# Reshaping an antibody interface on lumazine synthase

The binder covers a largely helical surface of bacterial 6,7-dimethyl-8-ribityllumazine synthase, with adjoining loops and strands and a mix of charged and hydrophobic side chains. It is an antibody Fv with VH and VL chains, each numbered sequentially.

Target: MAKILEGDSYGQGLRLGIVVSRFNEFVTRSMLDGALNELRRARVREADITVVWVPGAREIPVAGLKLVENEKPDAIIALGCIIRGETSHYEHIAQSVSDGIQRVALEKKVPVGFGVLTVETMEQAMERAGGKFGNRGRDTARSALEMARLVQLLEDESEKEKTLERLIEDELKR

Starting design: VH: QVQLQESGPGLVAPSQSLSITCTVSGFSLTDNQVNWVRQPPGKGLEWLGMIEGFNFTEYNSALKSRLSISKDNSKSQVFLKMNSLHTDDTARYYCARSFFAAFDYWGQGTTVTVSS VL: DIVLTQSPASLSASVGETVTITCRASGNINKNLAWYQQKQGKSPQLLVYYASNLADGVPSRFSGSGSGTQYSLKINSLQPDDFGSYYCQHLGSPYTFGGGTKLEIK

In silico complex, binder last:
């Protein structure tokens, strides 16, 4: 039977960092509320959440890095909103932010939930930030919780394997 | 139906504390932000602070040292406390629900007069 | 903090006229601006969000526009019910309001 590991969404004992962009704060504030509400439902303590506001999406990776270094969270949630036509650099910004925060995640071994909306209109953003299609902030928080727990499970399984290998080696020496 | 209603003391002496309760219905405080705004007689609107669906709060920086916002989700109530009152704190006090970052539903407001 | 400057502070107009109220921000707010109407003795009511989107139930004779630091609210064909005060608001913390514009019947 295959070994199947899945992180649950139970957040007690986890520390979470949130980096949220002020660019289009009308929407990103609602995404933050969705994320915080999901963390509350998952039993994450207020004291274990750190929220950092940055001027725009471009600042998310460096803020995420410093948040990881200083607060040592079990996961990071990145929130932003970029609307096509507000900037000629729309796709470049989205890709740069995604690449930058993924680099932080891999280098520091901390999962990152990526919740940066890239949409055509403000109405589309609202629909995905607490409107009829749900809240991207909530969904990103849920993904971050699952990944934080999965990383813990994978680390625990690795320690079990190392312990078993040492016990087998010790027995063979006898 | 979304409704908000403020209740407060009416008249308060200077240097004392103000406590106002916002009772809400038609929406959940666990899923929504509530803001406090005041309006002195004949003057404009001044944002005081907010509380998130979780218990995070933000305050007007000029008033932050005197303000406290809290809530009781089970009673559907949000509380505003302001310490060290001055006569300049005489105003109509409103609570309002967020619609994203805008305020789509407001209470009727409650008038507080600070006088000796 | 963003400062919003509304003009004019006071405006007199007749029923049927078209008026424009302006709101200038001290820095770029990228359309994160709302407009509210407050009738005498009543609570404010949301008219416009994100500079140009009408809130539910707001008549189409109201329109908002602007970008960057310059925003306006236009009211076509004024009705008796439109007289009162109008406030702009920055849609970001600290949620600053403009000083208001009082629209009176001539």
């Amino acid at each position: 039977m295959a070994k199947i590991l899945e992180g649950d969404s139970y957040g007690q004992g986890l520390r979470l960092g949130i980096v949220v962009s002020r660019f289009n704060e009308f929407v990103t504030r609602s995404m933050l509320d969705g994320a915080l509400n999901e963390l509350r439902r998952a039993r994450v303590r207020e004291a274990d959440i750190t929220v950092v506001w940055v001027p725009g999406a471009r600042e998310i990776p460096v803020a995420g890095l410093k948040l990881v270094e200083n607060e040592k969270p079990d996961a990071i949630i990145a929130l932003g909103c970029i609307i096509r036509g507000e900037t000629s650099h729309y796709e470049h910004i989205a890709q740069s932010v995604s690449d930058g925060i993924q680099r932080v995640a891999l280098e520091k071994k901390v999962p990152v939930g990526f919740g940066v909306l890239t949409v055509e209109t403000m109405e589309q953003a609202m629909e995905r930030a607490g409107g009829k299609f749900g809240n991207r902030g909530r969904d990103t928080a849920r993904s971050a919780l699952e990944m934080a727990r999965l990383v813990q499970l994978l680390e625990d399984e690795s320690e079990k394997e190392k312990t078993l290998e040492r016990l087998i080696e010790d027995e063979l020496k006898r | 139906q979304v409704q908000l209603q403020e209740s407060g003391p009416g008249l308060v002496a200077p240097s004392q504390s103000l406590s106002i309760t916002c009772t809400v219905s038609g929406f959940s405080l666990t899923d929504n932000q509530v803001n406090w705004v005041r309006q002195p007689p004949g003057k404009g609107l001044e944002w005081l602070g907010m509380i998130e669906g979780f218990n995070f709060t933000e305050y007007n920086s000029a008033l932050k040292s005197r303000l406290s916002i809290s809530k009781d989700n089970s009673k559907s109530q949000v509380f505003l406390k302001m310490n060290s009152l001055h006569t300049d704190d005489t105003a109509r006090y409103y609570c309002a629900r967020s619609f994203f970052a805008a305020f789509d539903y407001w209470g009727q407001g409650t008038t507080v007069t600070v006088s000796s | 903090d963003i400062v919003l400057t509304q003009s004019p502070a006071s405006l007199s107009a007749s029923v049927g006229e078209t008026v424009t109220i302006t709101c200038r921000a001290s820095g770029n707010i990228n359309k994160n601006l709302a407009w509210y109407q407050q009738k005498q003795g009543k609570s404010p009511q949301l008219l416009v969000y994100y500079a140009s989107n009408l809130a539910d139930g707001v008549p189409s004779r109201f329109s908002g526009s602007g970008s960057g630091t310059q925003y306006s609210l236009k009211i076509n064909s004024l009705q008796p019910d439109d007289f009162g005060s109008y406030y702009c608001q920055h849609l970001g913390s600290p949620y600053t309001f403009g000083g208001g514009t009082k629209l009176e019947i001539k």

All structures and binding effects here are computed rather than measured, and may be mistaken.

## VH Phe99Val

Problem: What happens when a small, branched side chain replaces this CDR-H3 ring?

Solution: Predicted binding is far weaker. VH Phe99 rests against target Met126, whereas the valine variant cannot be placed reliably. Valine may be too short to supply that packing.

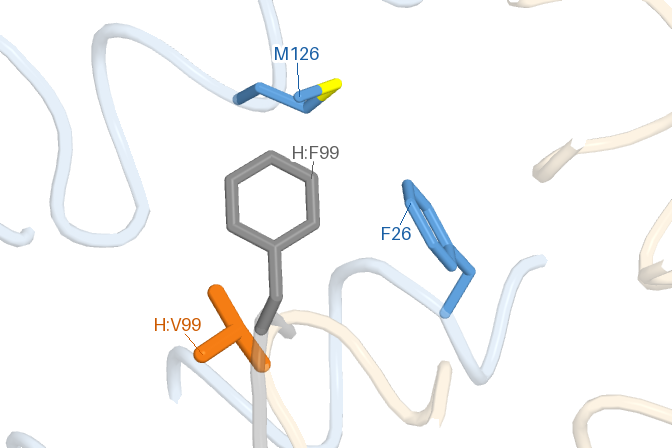
VH Phe99Val near target Phe26 and Met126, with the old side chain gray, the new one orange and target residues blue. Dashes in these pictures mark polar contacts in a single prediction; the discussion ignores those that don't recur across predictions.

## VL Gly92Ser

Problem: How does adding a hydroxyl-bearing side chain affect CDR-L3?

Solution: It is expected to help, and becomes the running best. Glycine only grazes target Glu25, while serine packs against it and forms a hydrogen bond, plausibly because a hydroxyl suits a carboxylate. Elsewhere, VH Glu58 gains a salt bridge to target Arg22, though VL Asn30 and Asn32 lose hydrogen bonds.

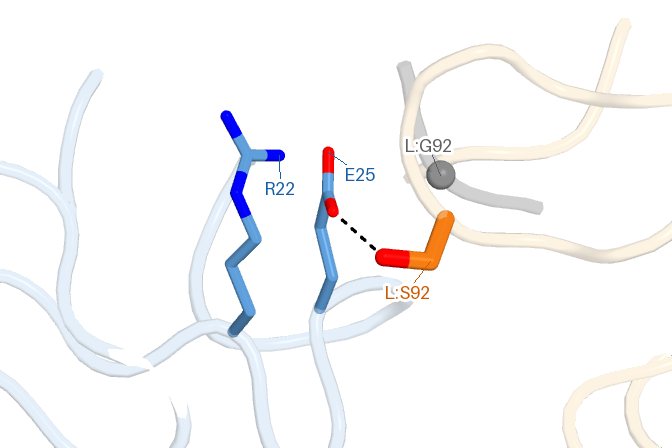
VL Gly92Ser with target Arg22 and Glu25.

## VL Asn32Tyr

Problem: What comes of exchanging this CDR-L1 amide for an aromatic ring?

Solution: The predicted loss is large. Asparagine lightly touches target Asn24, Glu25 and Phe26, and with tyrosine no dependable complex emerges. The ring may be too bulky here.

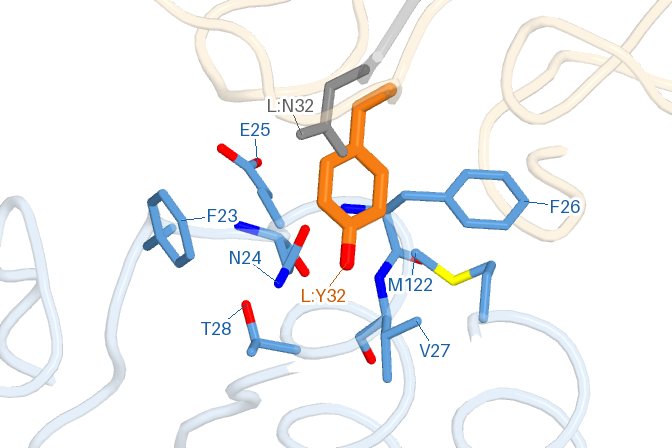
VL Asn32Tyr laid onto the earlier design's pose, near target Asn24, Glu25 and Phe26.

## VL Tyr95His

Problem: How does histidine compare with tyrosine in CDR-L3?

Solution: Predicted affinity is lower. Tyrosine hydrogen-bonds to target Glu25 and Arg29, while histidine merely brushes Glu25, probably because it lacks the reach.

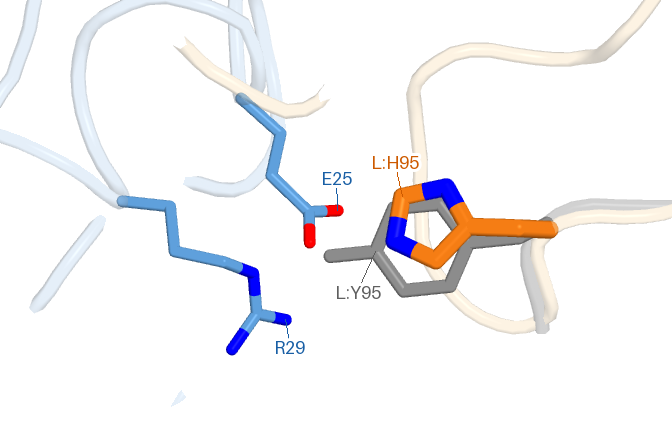
VL Tyr95His with target Glu25 and Arg29.

## VH Phe99Lys + VH Ala102Gly

Problem: What if CDR-H3 takes on a positive charge and a flexible glycine?

Solution: The variant comes out far behind in the prediction. Beforehand, VH Phe99 packs against target Phe26 and Met126, and VH Ala102 grazes Phe26. Afterwards, the binding geometry is uncertain. Losing the ring is a likely cause, given VH Phe99Val, but glycine may contribute.

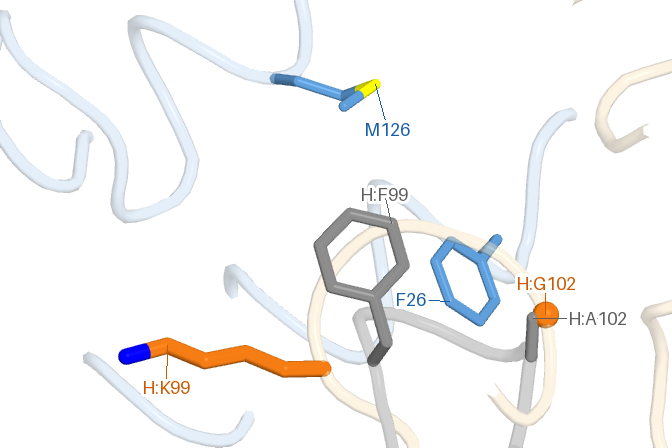
VH Phe99Lys + VH Ala102Gly with target Phe26 and Met126.

## VH Thr30Ala

Problem: What does trimming this CDR-H1 threonine do?

Solution: Predicted binding is about the same, so threonine stays. Both residues only skim target Asn37 and Arg40, suggesting that the side chain contributes little.

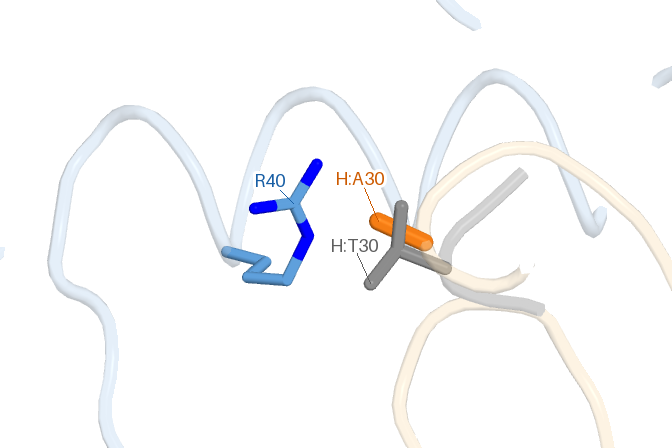
VH Thr30Ala beside target Arg40.

## VH Phe56Ile + VH Ala101Ser

Problem: How does a smaller hydrophobe in CDR-H2 fare alongside a new hydroxyl in CDR-H3?

Solution: The prediction is essentially level, and neither mutation is kept. Isoleucine retains the ring's contact with target Leu36 but gives up Glu46, Ile49 and Val51. Serine, like alanine, packs against target Phe26 and shares a backbone hydrogen bond with it. The contacts do not explain why the lost packing has no apparent cost.

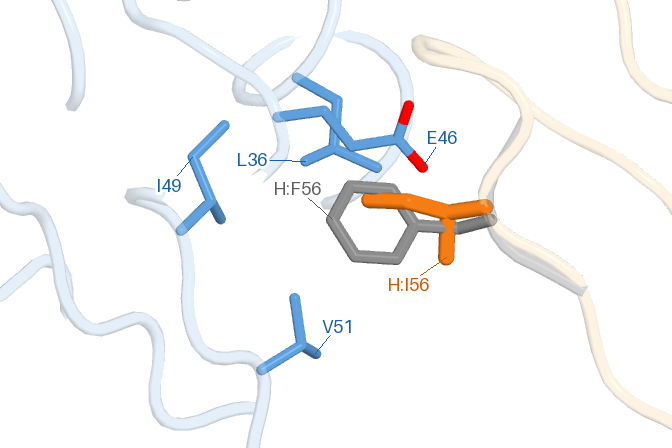
VH Phe56Ile with target Leu36, Glu46, Ile49 and Val51.

## VH Ala101Thr

Problem: What does branched, polar threonine do at this CDR-H3 position?

Solution: It brings a predicted gain and joins VL Gly92Ser in the running best. Alanine's backbone hydrogen bond to target Phe26 disappears, but packing extends from Phe26 to Glu25 and Arg29. Threonine may fill the space better while suiting these charged neighbors.

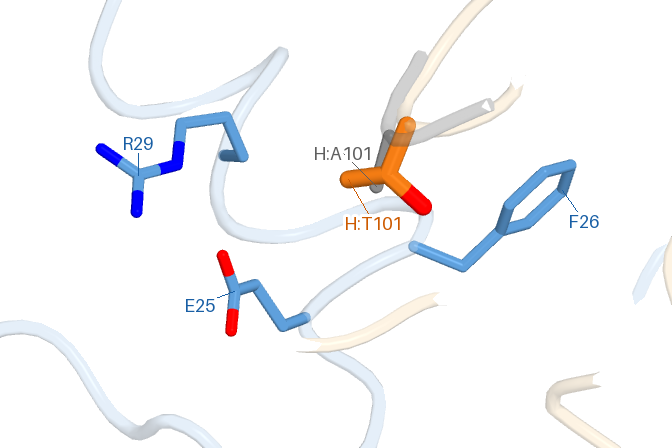
VH Ala101Thr with target Glu25, Phe26 and Arg29.

## VH Gly53Thr + VL Asn32Gln

Problem: What follows from adding a hydroxyl in CDR-H2 and lengthening an amide in CDR-L1?

Solution: Predicted affinity is higher, and both mutations carry forward. VH Thr53 keeps glycine's backbone hydrogen bond to target Asp33 and adds a side-chain bond. Where asparagine made only glancing contact, VL Gln32 hydrogen-bonds to target Asn24 and the Phe26 backbone. VL Asn30 also regains its bond to Asn24. Glutamine may offer reach without tyrosine's bulk, but neither mutation can be credited alone.

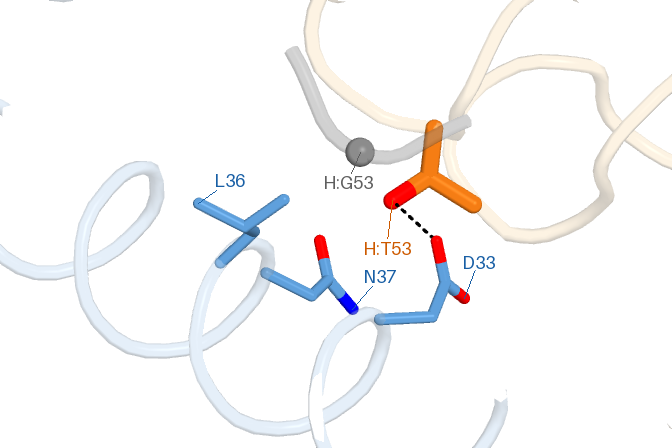
VH Gly53Thr with target Asp33, Leu36 and Asn37.

## VH Thr101Ile

Problem: What if this CDR-H3 residue stays branched but becomes larger and nonpolar?

Solution: The mutation is expected to hurt. Both residues pack against target Glu25, Phe26 and Arg29, so direct contacts do not explain it. Isoleucine may shift its surroundings: VL Gln32 trades its bond to target Asn24 for one to the Glu25 backbone, and VH Glu58 comes near the like-charged Glu25.

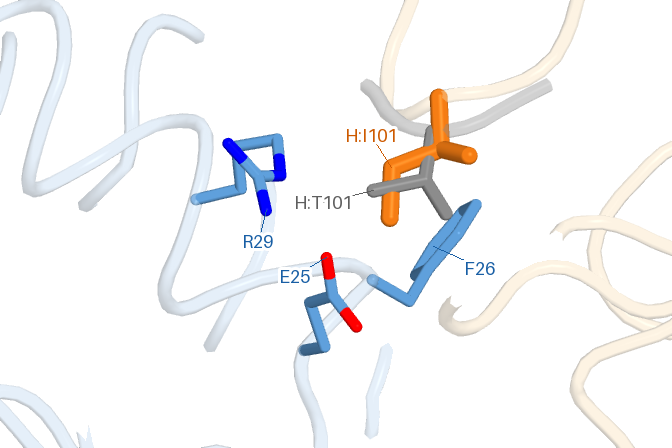
VH Thr101Ile with target Glu25, Phe26 and Arg29.

## VH Thr30Ile + VH Glu52Tyr

Problem: How does a CDR-H1 hydrophobe combine with an acid-to-aromatic swap in CDR-H2?

Solution: Predicted affinity hardly moves, and the running best stands. VH position 30 remains peripheral. Tyrosine replaces the salt bridge to target Arg29 with a hydrogen bond, removes a like charge near Asp33, and lies against Leu32, Asp33 and Leu36. Meanwhile, VH Phe54 leaves target Leu36, Glu46 and Ile49 for Asn37 and Arg41, so gains and losses may cancel.

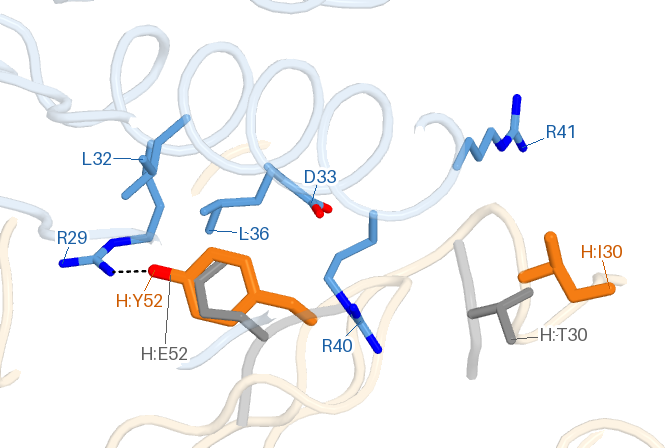
VH Thr30Ile + VH Glu52Tyr with target Arg29, Leu32, Asp33, Leu36 and Arg40.

## VH Ala102Pro + VL Tyr50Lys

Problem: What results from proline in CDR-H3 together with lysine in CDR-L2?

Solution: Predicted binding is much weaker, with no trustworthy arrangement of the complex. In the running best, VL Tyr50 sits against target Phe26 and Met122 and hydrogen-bonds to Glu86, while VH Ala102 scarcely meets Phe26. Lysine may forfeit the ring's packing, proline may distort its loop, or both.

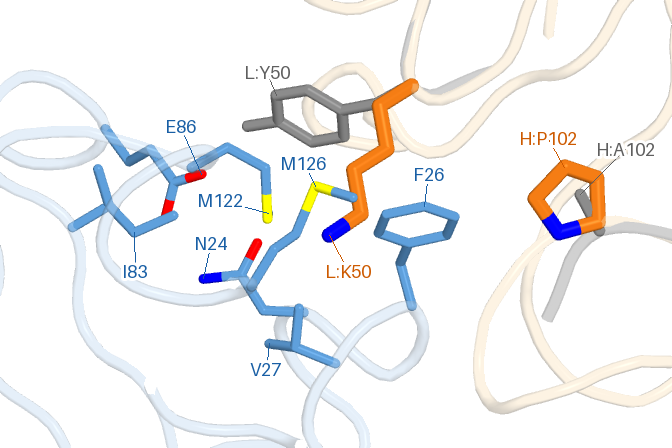
VH Ala102Pro + VL Tyr50Lys laid onto the earlier design's pose, near target Phe26, Glu86 and Met122.

## VH Phe54Gln

Problem: How does a polar amide perform in place of this CDR-H2 ring?

Solution: It falls behind in the prediction. Glutamine keeps contact with target Leu36 and Arg40 and hydrogen-bonds to Asn37, but loses Glu46 and Ile49. VH Phe56 also parts from target Val51. The new bond apparently cannot repay the lost packing.

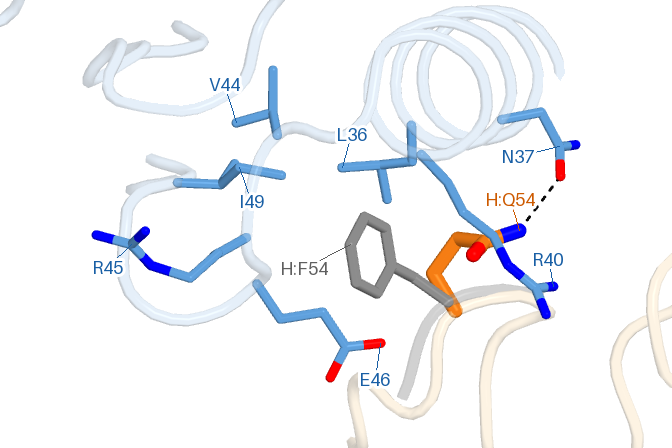
VH Phe54Gln with target Leu36, Asn37, Arg40, Glu46 and Ile49.

## VH Asp31Glu + VH Phe100Val

Problem: What happens with a longer acid in CDR-H1 and a smaller hydrophobe in CDR-H3?

Solution: The pair gives a predicted loss. Either acid makes only faint contact. VH Phe100 spans target Phe26, Val27, Ser30, Met126 and Ala129, whereas valine reaches only Phe26, and VH Phe99 loses Met126 too. Reduced hydrophobic coverage is the likelier cause, although neither mutation is tested alone.

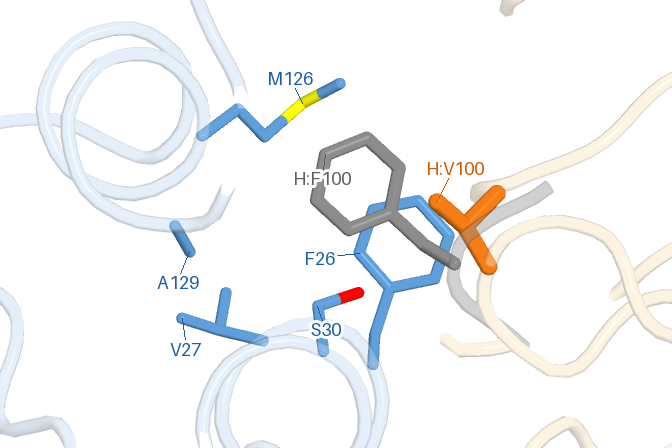
VH Phe100Val with target Phe26, Val27, Ser30, Met126 and Ala129.

## What this target wants from a binder

The overall best carries VH Gly53Thr + VH Ala101Thr + VL Asn32Gln + VL Gly92Ser. It comes out far ahead of the start in the prediction, with a confidently modelled interface.

Final design: VH: QVQLQESGPGLVAPSQSLSITCTVSGFSLTDNQVNWVRQPPGKGLEWLGMIETFNFTEYNSALKSRLSISKDNSKSQVFLKMNSLHTDDTARYYCARSFFTAFDYWGQGTTVTVSS VL: DIVLTQSPASLSASVGETVTITCRASGNINKQLAWYQQKQGKSPQLLVYYASNLADGVPSRFSGSGSGTQYSLKINSLQPDDFGSYYCQHLSSPYTFGGGTKLEIK

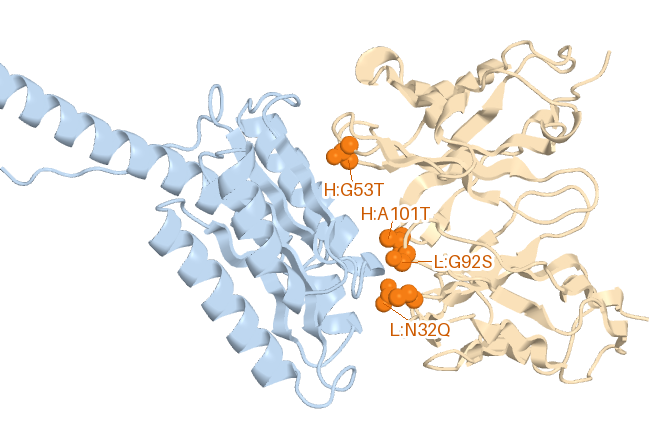
The whole final complex, with the target pale blue, the binder pale orange and side chains that differ from the start as orange spheres.

The predictions favor aromatic rings over the target's hydrophobic patches. VH Phe99, VH Phe100 and VL Tyr50 cover the area around target Phe26, Met122 and Met126, while VH Phe54 covers Leu36 and Ile49.

Around these rings, they favor modest polar additions: VL Ser92 at target Glu25, VH Thr101 beside Glu25 and Arg29, and, as a pair, VH Thr53 at Asp33 with VL Gln32 at Asn24. VL Tyr95 supplies the reach to bond with target Glu25 and Arg29. VH position 30 appears tolerant.

They disfavor swapping those key rings for small, polar or charged side chains, placing a bulky ring at VL position 32, and using a larger hydrophobe at VH position 101.